Antibody variants against a lactococcin 972 family bacteriocin

The target was a lactococcin 972 family bacteriocin from Lactobacillus: MKKSKKLIASLTATCAAVMLSTSPVLAATVYEHGGVWNYGVGKKYVWSYYSHHRLTHKSSVEGKYYSSSGWVSPGTEARASAEKAQHGNKSYFDVE

The starting Fv, with its heavy chain (HC) and light chain (LC) each numbered sequentially, was: VH: QVQLQQWGAGLLKPSETLSLTCAVYGGSISYYFWSWIRQPPGKGLEWIGEIYYDGTTEYNPSLKSRVTMSVDTSKNQFSLKVSSVTAADTAVYFCARLSWSTLALAVWGKGTTVTVSS VL: QSVLTQPPSASGTPGQRVSISCSGSSSNIGSAAVWWYQQLPGTAPKLLIFQNNQRPSGVPDRFSGSKSGTSASLAISGLRSEDEADYYCAAWDKSVEAYVFGTGTKVTVL

Predicted starting complex, target first:
Amino acid sequence: MKKSKKLIASLTATCAAVMLSTSPVLAATVYEHGGVWNYGVGKKYVWSYYSHHRLTHKSSVEGKYYSSSGWVSPGTEARASAEKAQHGNKSYFDVE
Amino acid sequence: QVQLQQWGAGLLKPSETLSLTCAVYGGSISYYFWSWIRQPPGKGLEWIGEIYYDGTTEYNPSLKSRVTMSVDTSKNQFSLKVSSVTAADTAVYFCARLSWSTLALAVWGKGTTVTVSS
Amino acid sequence: QSVLTQPPSASGTPGQRVSISCSGSSSNIGSAAVWWYQQLPGTAPKLLIFQNNQRPSGVPDRFSGSKSGTSASLAISGLRSEDEADYYCAAWDKSVEAYVFGTGTKVTVL
């Protein structure tokens, strides 16, 4: 079915990651996979905020620890943040 | 503030193609989803579909076989075509923008009345 | 057409509270955020509530939204004559792969 194929493609086409370890402070807003992704690293935290108006989605980060929003319903912003690591900070999103 | 101005032929005969255009003022068409919604006389709202500025579309499956949307970034406009119209396509047609801050259709055109004669 | 059910009408006197229900399913309200629209006679719909219970800038706090399970509700407290309009709920429906709107509720101020 169209719904089943779309869900399978969403699961196989998930995730983007941005390596933030080389920037002391960075914030960006980009439009990816039909949604809006606001991500970055500040003085103390790394974050990933992702929203999609039609598809279930998730955001997550790697800082001093891993943090995940879990899967979030269409129309609501997924938010994840963690304390910044000295190196290797990453921000992610997934679309189902 | 972003404003939408829409136009197109208001009176059609059965089997003709409905064609509407929506122009974007006070902002850019780029990086947004643009939608068409219709409302038959005295009835509720029906989502026709949406188009992203890159031309990617999602159509209501109930209308998909007759619907084509397009975007012209150089003119800051997007458009709707509905082929093979019947009296059931008589409605007020609205264009709208999905706003990222709300994830909802927050900017609307004033509507275009389309009548399909019998 | 619509898969979201609303009462066809609701009424109150100025100052009263009016509630409008919106009944859906697990494929729409149960799995996606709910929008509410106000439509004054002869005009385009205006976004009133997004993300179930959030108000856009410029919408008075006497409008409030809520969602529980597969149902949503819009409340208008302190009813005013300018609130006389049609009200529609809306949500993405993952089963039919479309945005679906409620059947609409005409609010009359007595």

All structures and effects on binding were computed from a structure prediction model's assessment of the interface, and none was measured.

The first step, LC S95→W, gave a binder likely on par with the start. Neither serine nor tryptophan at this CDR-L3 position kept steady contact with the target. HC E58 stopped packing against target R54 at no evident cost, and the start remained the working design.

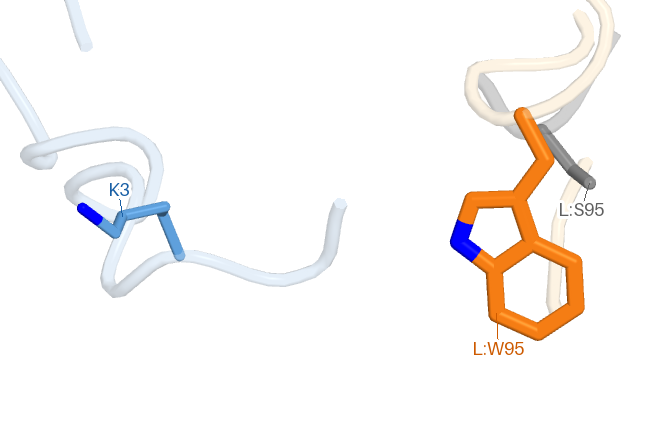
LC S95→W is shown with target K3, the old side chain in gray, the new in orange and the target in blue. Each close-up shows one of several predicted models, with close polar atoms joined by dashes; only those that persist from model to model count as bonds in the text.

The HC F33→Y variant was predicted to bind more tightly than the working design. The CDR-H1 phenylalanine had rested against target G34 and H53. Tyrosine kept that packing and added a hydrogen bond to the G34 backbone, so its hydroxyl probably accounted for the gain. The edit was carried forward.

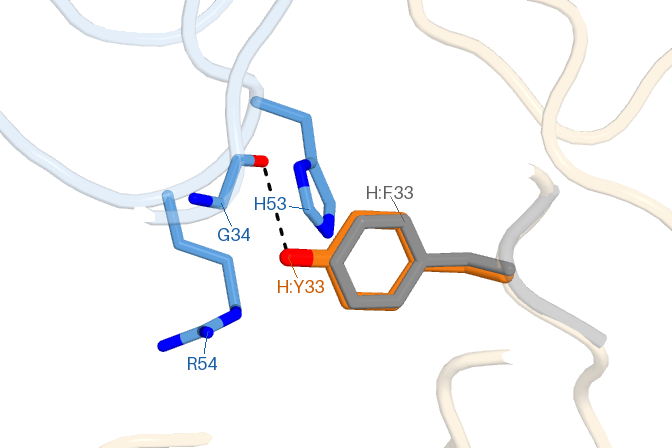
HC F33→Y is shown with target G34, H53 and R54.

With LC W92→S + LC Y99→K, the binder was expected to engage the target far less readily. These CDR-L3 aromatics had lain against a target loop, W92 hydrogen-bonding to the backbone of R54 and Y99 to that of H53. Without them the binder could not be placed reliably. Losing both rings was a plausible cause, though the two edits could not be separated.

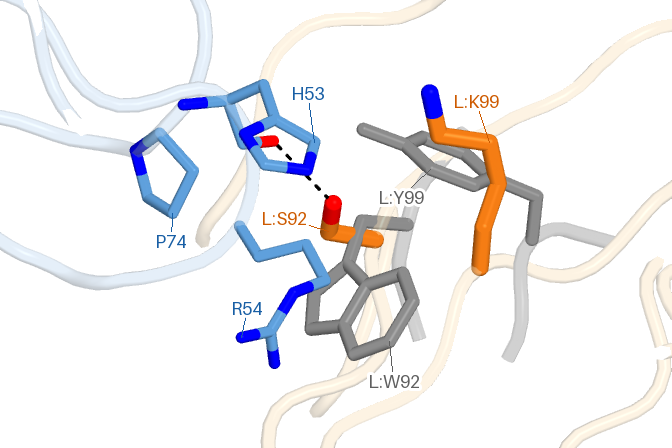
LC W92→S + LC Y99→K is shown with target H53, R54 and P74.

The model indicated that HC Y31→F left the interface intact. Either ring at this CDR-H1 position packed against the target's own Y31, a strand residue, suggesting that the hydroxyl contributed little here. The working design kept tyrosine.

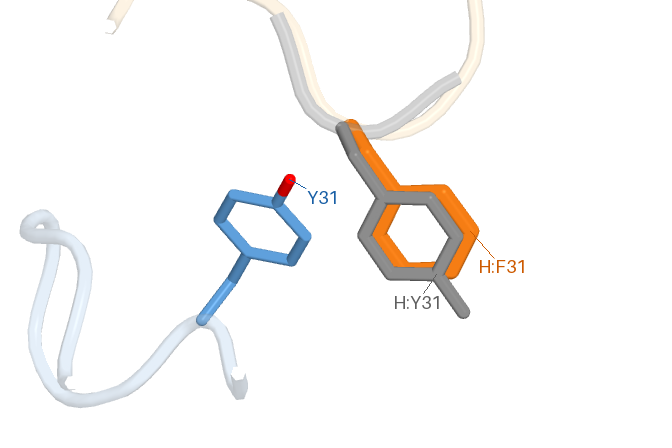
HC Y31→F is shown with target Y31.

As a result of HC E58→Y + LC Q51→D, predicted affinity increased. In CDR-H2, tyrosine replaced a salt bridge to target R54 with a hydrogen bond and still packed against it. In CDR-L2, glutamine had bonded to the backbone of target G75, whereas the shorter aspartate bonded to T76, which both residues touched. Either change could have supplied the gain, and both entered the working design.

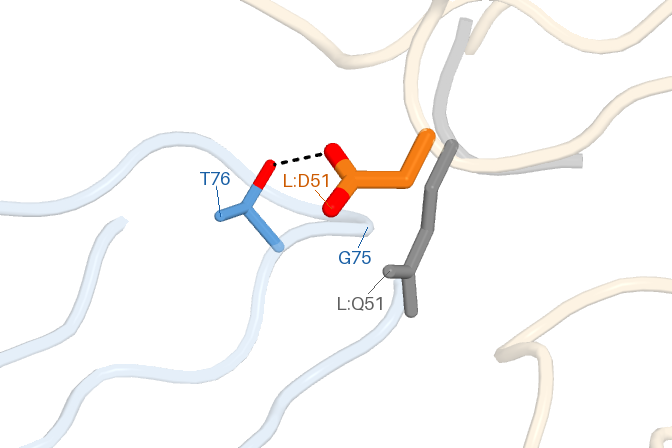
LC Q51→D is shown with target G75 and T76.

One would expect the next variant, HC W100→V, to bind far more weakly than the working design. The CDR-H3 tryptophan had spanned the target strand residues Y31, G35 and V36. Valine missed G35, and the bond from HC Y33 to target G34 also disappeared. A broad indole can lie over the flat surface that a glycine leaves, which a small branched side chain probably could not cover.

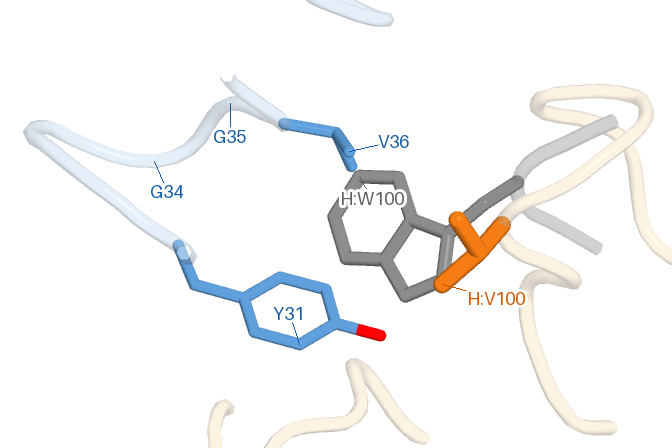
HC W100→V is shown with target Y31, G34, G35 and V36.

HC E50→Q + HC L103→M likely made a far poorer binder than the working design. Glutamine in CDR-H2 kept the hydrogen bond to target H53 but lost the packing there and the salt bridge to R54. Methionine in CDR-H3 still met target S51 and G75, but traded T76 for H52 and H53. HC Y33 also lost its bond to target G34. The missing charge was a reasonable suspect, although methionine may have shared the blame.

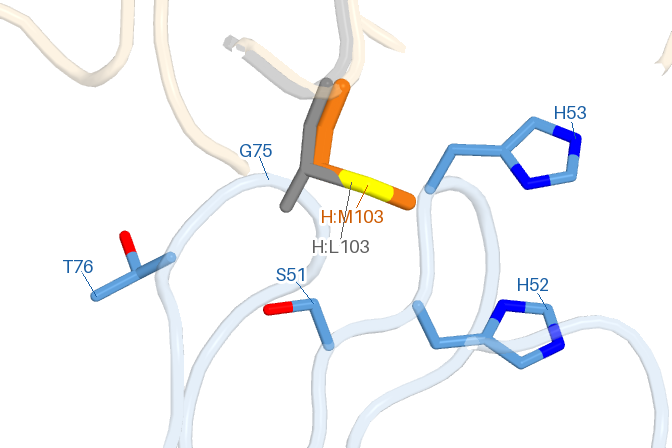
HC L103→M is shown with target S51, H52, H53, G75 and T76.

The HC Y58→Q + LC Y99→T variant was predicted to bind more tightly, and it became the working design. Glutamine retained a hydrogen bond to target R54 without the ring's packing, while threonine gave up both the packing and the backbone bond at target H53. These losses did not explain the improvement, but they implied that neither tyrosine was essential.

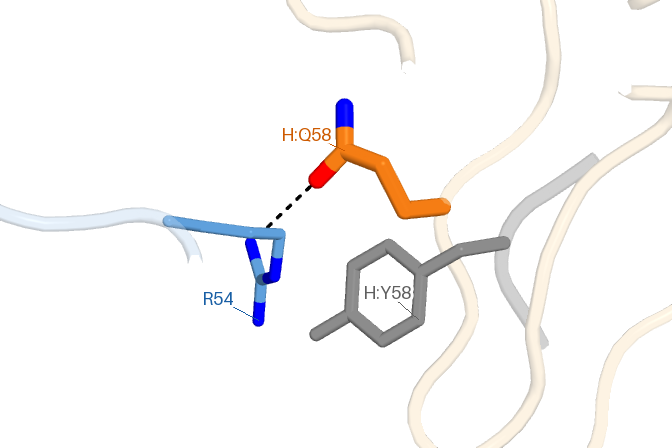
HC Y58→Q is shown with target R54.

Carrying HC E50→Y + LC D51→T, the binder was expected to bind far less readily. The glutamate had held target H53 and R54, and the aspartate had bonded to target T76. With both replaced, the model found no dependable arrangement for the complex. A bulky neutral ring could not preserve the salt bridge to R54, which may have mattered, but its effect was not isolated.

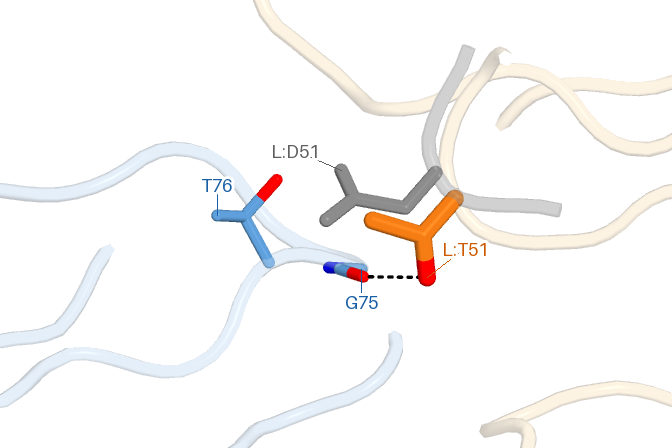
LC D51→T is shown with target G75 and T76.

According to the model, HC L98→Y + LC W92→Q weakened the interface. Tyrosine in CDR-H3 touched target H53 as leucine had, while glutamine stayed against target R54 but lost the bond to its backbone. HC E50 no longer packed against H53, and a new contact between LC A32 and target P74 did not compensate. Either the lost bond or crowding around H53 could have been responsible.

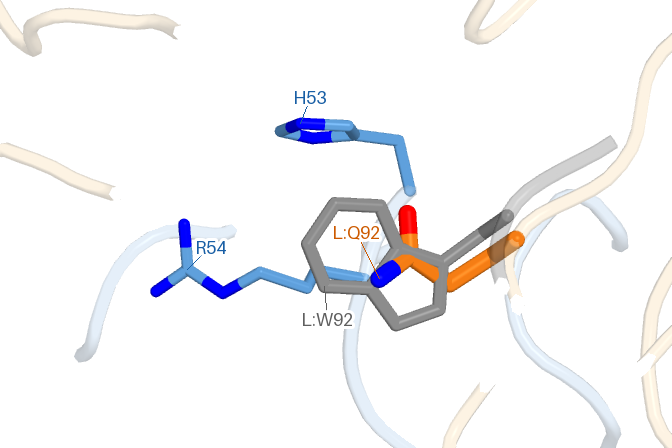
LC W92→Q is shown with target H53 and R54.

After HC Y31→F + LC S31→A, computed affinity held. Phenylalanine again preserved the contact with target Y31. In CDR-L1, the hydrogen bond to target S73 came from the binder's backbone, so alanine made it just as serine had. Neither edit was kept.

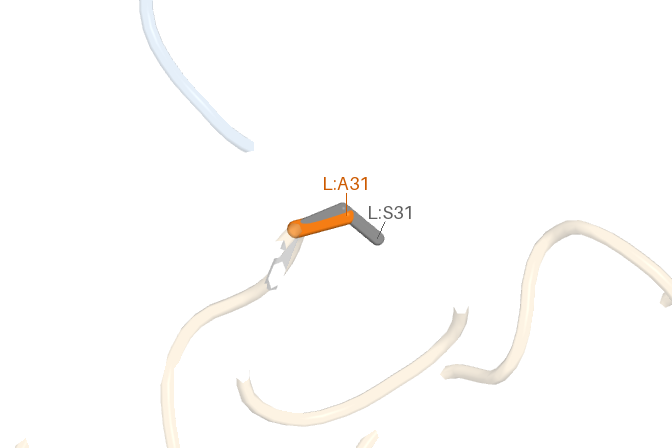
LC S31→A is shown, with no target residue near enough to be drawn.

The HC W100→Q + LC D51→E variant would be expected to bind much more weakly than the working design. Glutamine touched target Y31 and V36 and hydrogen-bonded to Y31, but like valine it left G35 uncovered. Glutamate stayed against target T76, its bond shifting to the backbone of target E77. New contacts from HC L103 to target H53 and from LC W35 to target G75 did not rescue the pair. The earlier valine result pointed to the missing indole as the likelier cause.

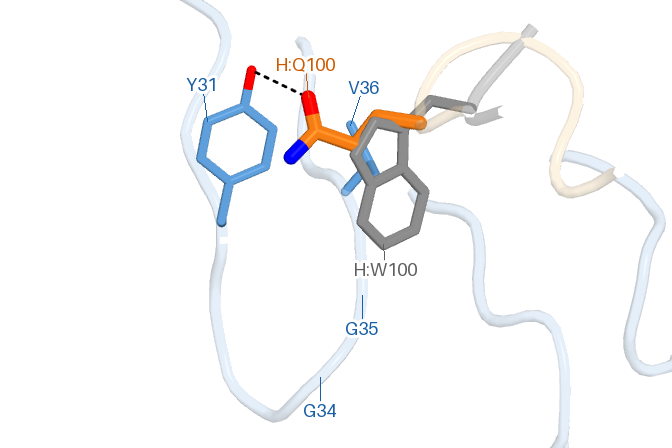
HC W100→Q is shown with target Y31, G34, G35 and V36.

HC Y33→H + LC D51→T gave what was likely a far poorer binder. Histidine reproduced the tyrosine's contacts with target G34 and H53, and threonine left target T76 for a bond to the G75 backbone. HC Y52, HC Q58 and LC W35 even gained packing against target G34, R54 and G75, respectively. The contacts did not account for so large a decline.

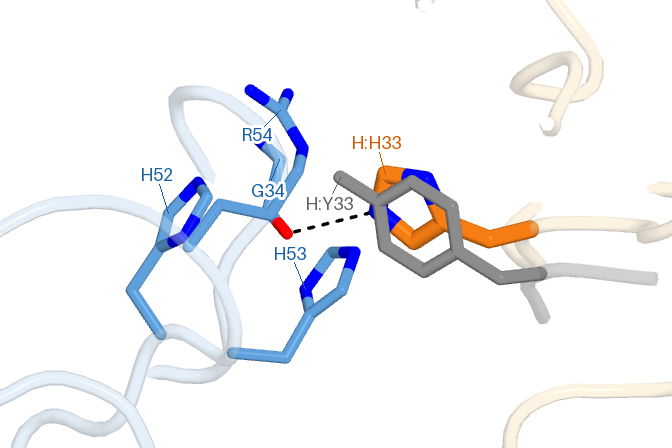
HC Y33→H is shown with target G34, H52, H53 and R54.

The LC S31→A + LC D51→G variant was predicted to bind about as well as the working design, which stayed unchanged. Alanine kept the backbone bond to target S73, while glycine only grazed target G75 and T76. The aspartate's bond to T76 therefore seemed dispensable, and its loss alone was unlikely to explain the earlier declines.

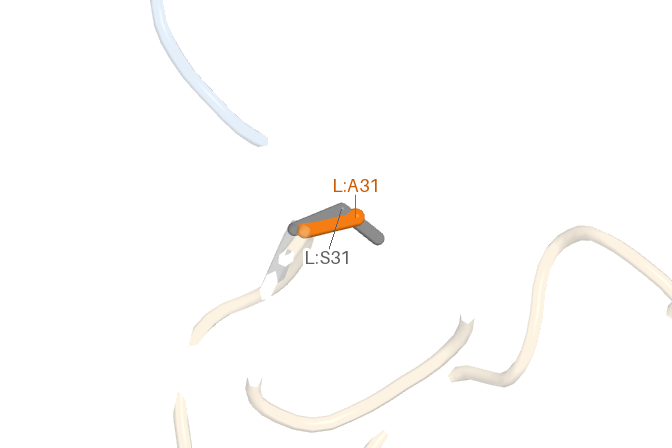
LC S31→A is shown alone, no target residue lying close enough to draw.

With HC Y31→M + HC E50→S, the modelled binder engaged the target far less readily. The edits removed the ring that met target Y31 and the carboxylate that held target H53 and R54, and no trustworthy placement emerged. Every replacement of HC E50 had thus accompanied a large loss, though always alongside another edit.

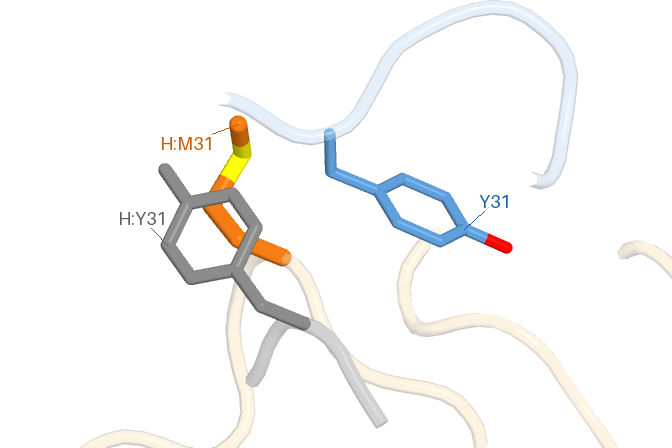
HC Y31→M is shown with target Y31.

One would expect HC Y31→E + HC W100→L to leave binding far weaker than in the working design. Glutamate made no lasting contact where tyrosine had met target Y31, and leucine reached target Y31 and V36 but not G35. HC Y33 gained a bond to target R54 and HC Y52 a contact with target Y31, without making up the difference. The result was consistent with a need for aromatic surface on this patch.

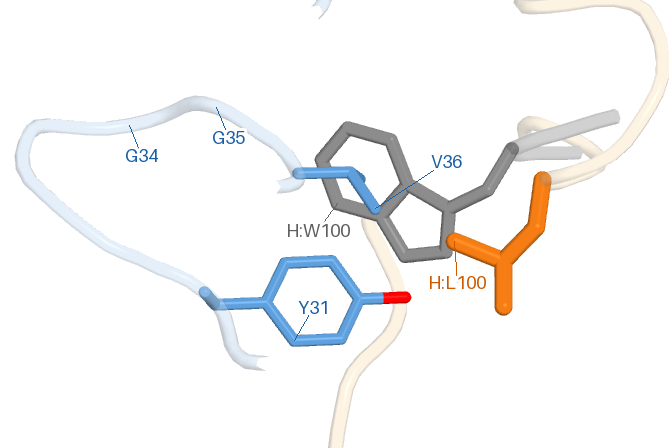
HC W100→L is shown with target Y31, G34, G35 and V36.

The best design overall differed from the start by HC F33→Y + HC E58→Q + LC Q51→D + LC Y99→T. It was predicted to bind far better than the start, with a confidently modelled interface.

Its sequence was: VH: QVQLQQWGAGLLKPSETLSLTCAVYGGSISYYYWSWIRQPPGKGLEWIGEIYYDGTTQYNPSLKSRVTMSVDTSKNQFSLKVSSVTAADTAVYFCARLSWSTLALAVWGKGTTVTVSS VL: QSVLTQPPSASGTPGQRVSISCSGSSSNIGSAAVWWYQQLPGTAPKLLIFDNNQRPSGVPDRFSGSKSGTSASLAISGLRSEDEADYYCAAWDKSVEATVFGTGTKVTVL

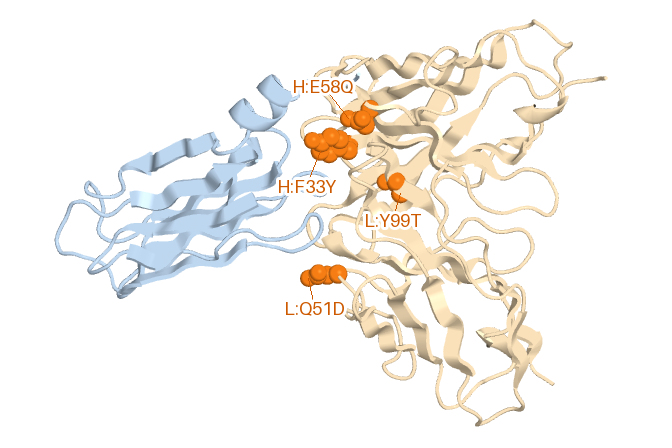
The whole final complex is shown with the target in pale blue, the binder in pale orange and the side chains that differ from the start as orange spheres.

The predictions favored a binder that covered three patches of the target. Over target Y31, G35 and V36, they favored tryptophan at HC 100, accompanied by tyrosine or phenylalanine at HC 31. Around target G34, H53 and R54, they favored tyrosine at HC 33 and, on the evidence of paired edits, glutamate at HC 50, tryptophan at LC 92, and glutamine at HC 58 together with threonine at LC 99. Along target S73 to T76, LC 31 and LC A33 bonded through their backbones, and LC 51 accepted aspartate or glycine. The leucines at HC 98 and HC 103 supplied nonpolar packing and were never varied alone.

The clearest change to avoid was a smaller, non-aromatic side chain at HC 100. Removing the charge at HC 50 or the indole at LC 92 was also disfavored, while histidine at HC 33 and threonine at LC 51 remained suspect. Added contacts elsewhere did not by themselves mean better predicted binding.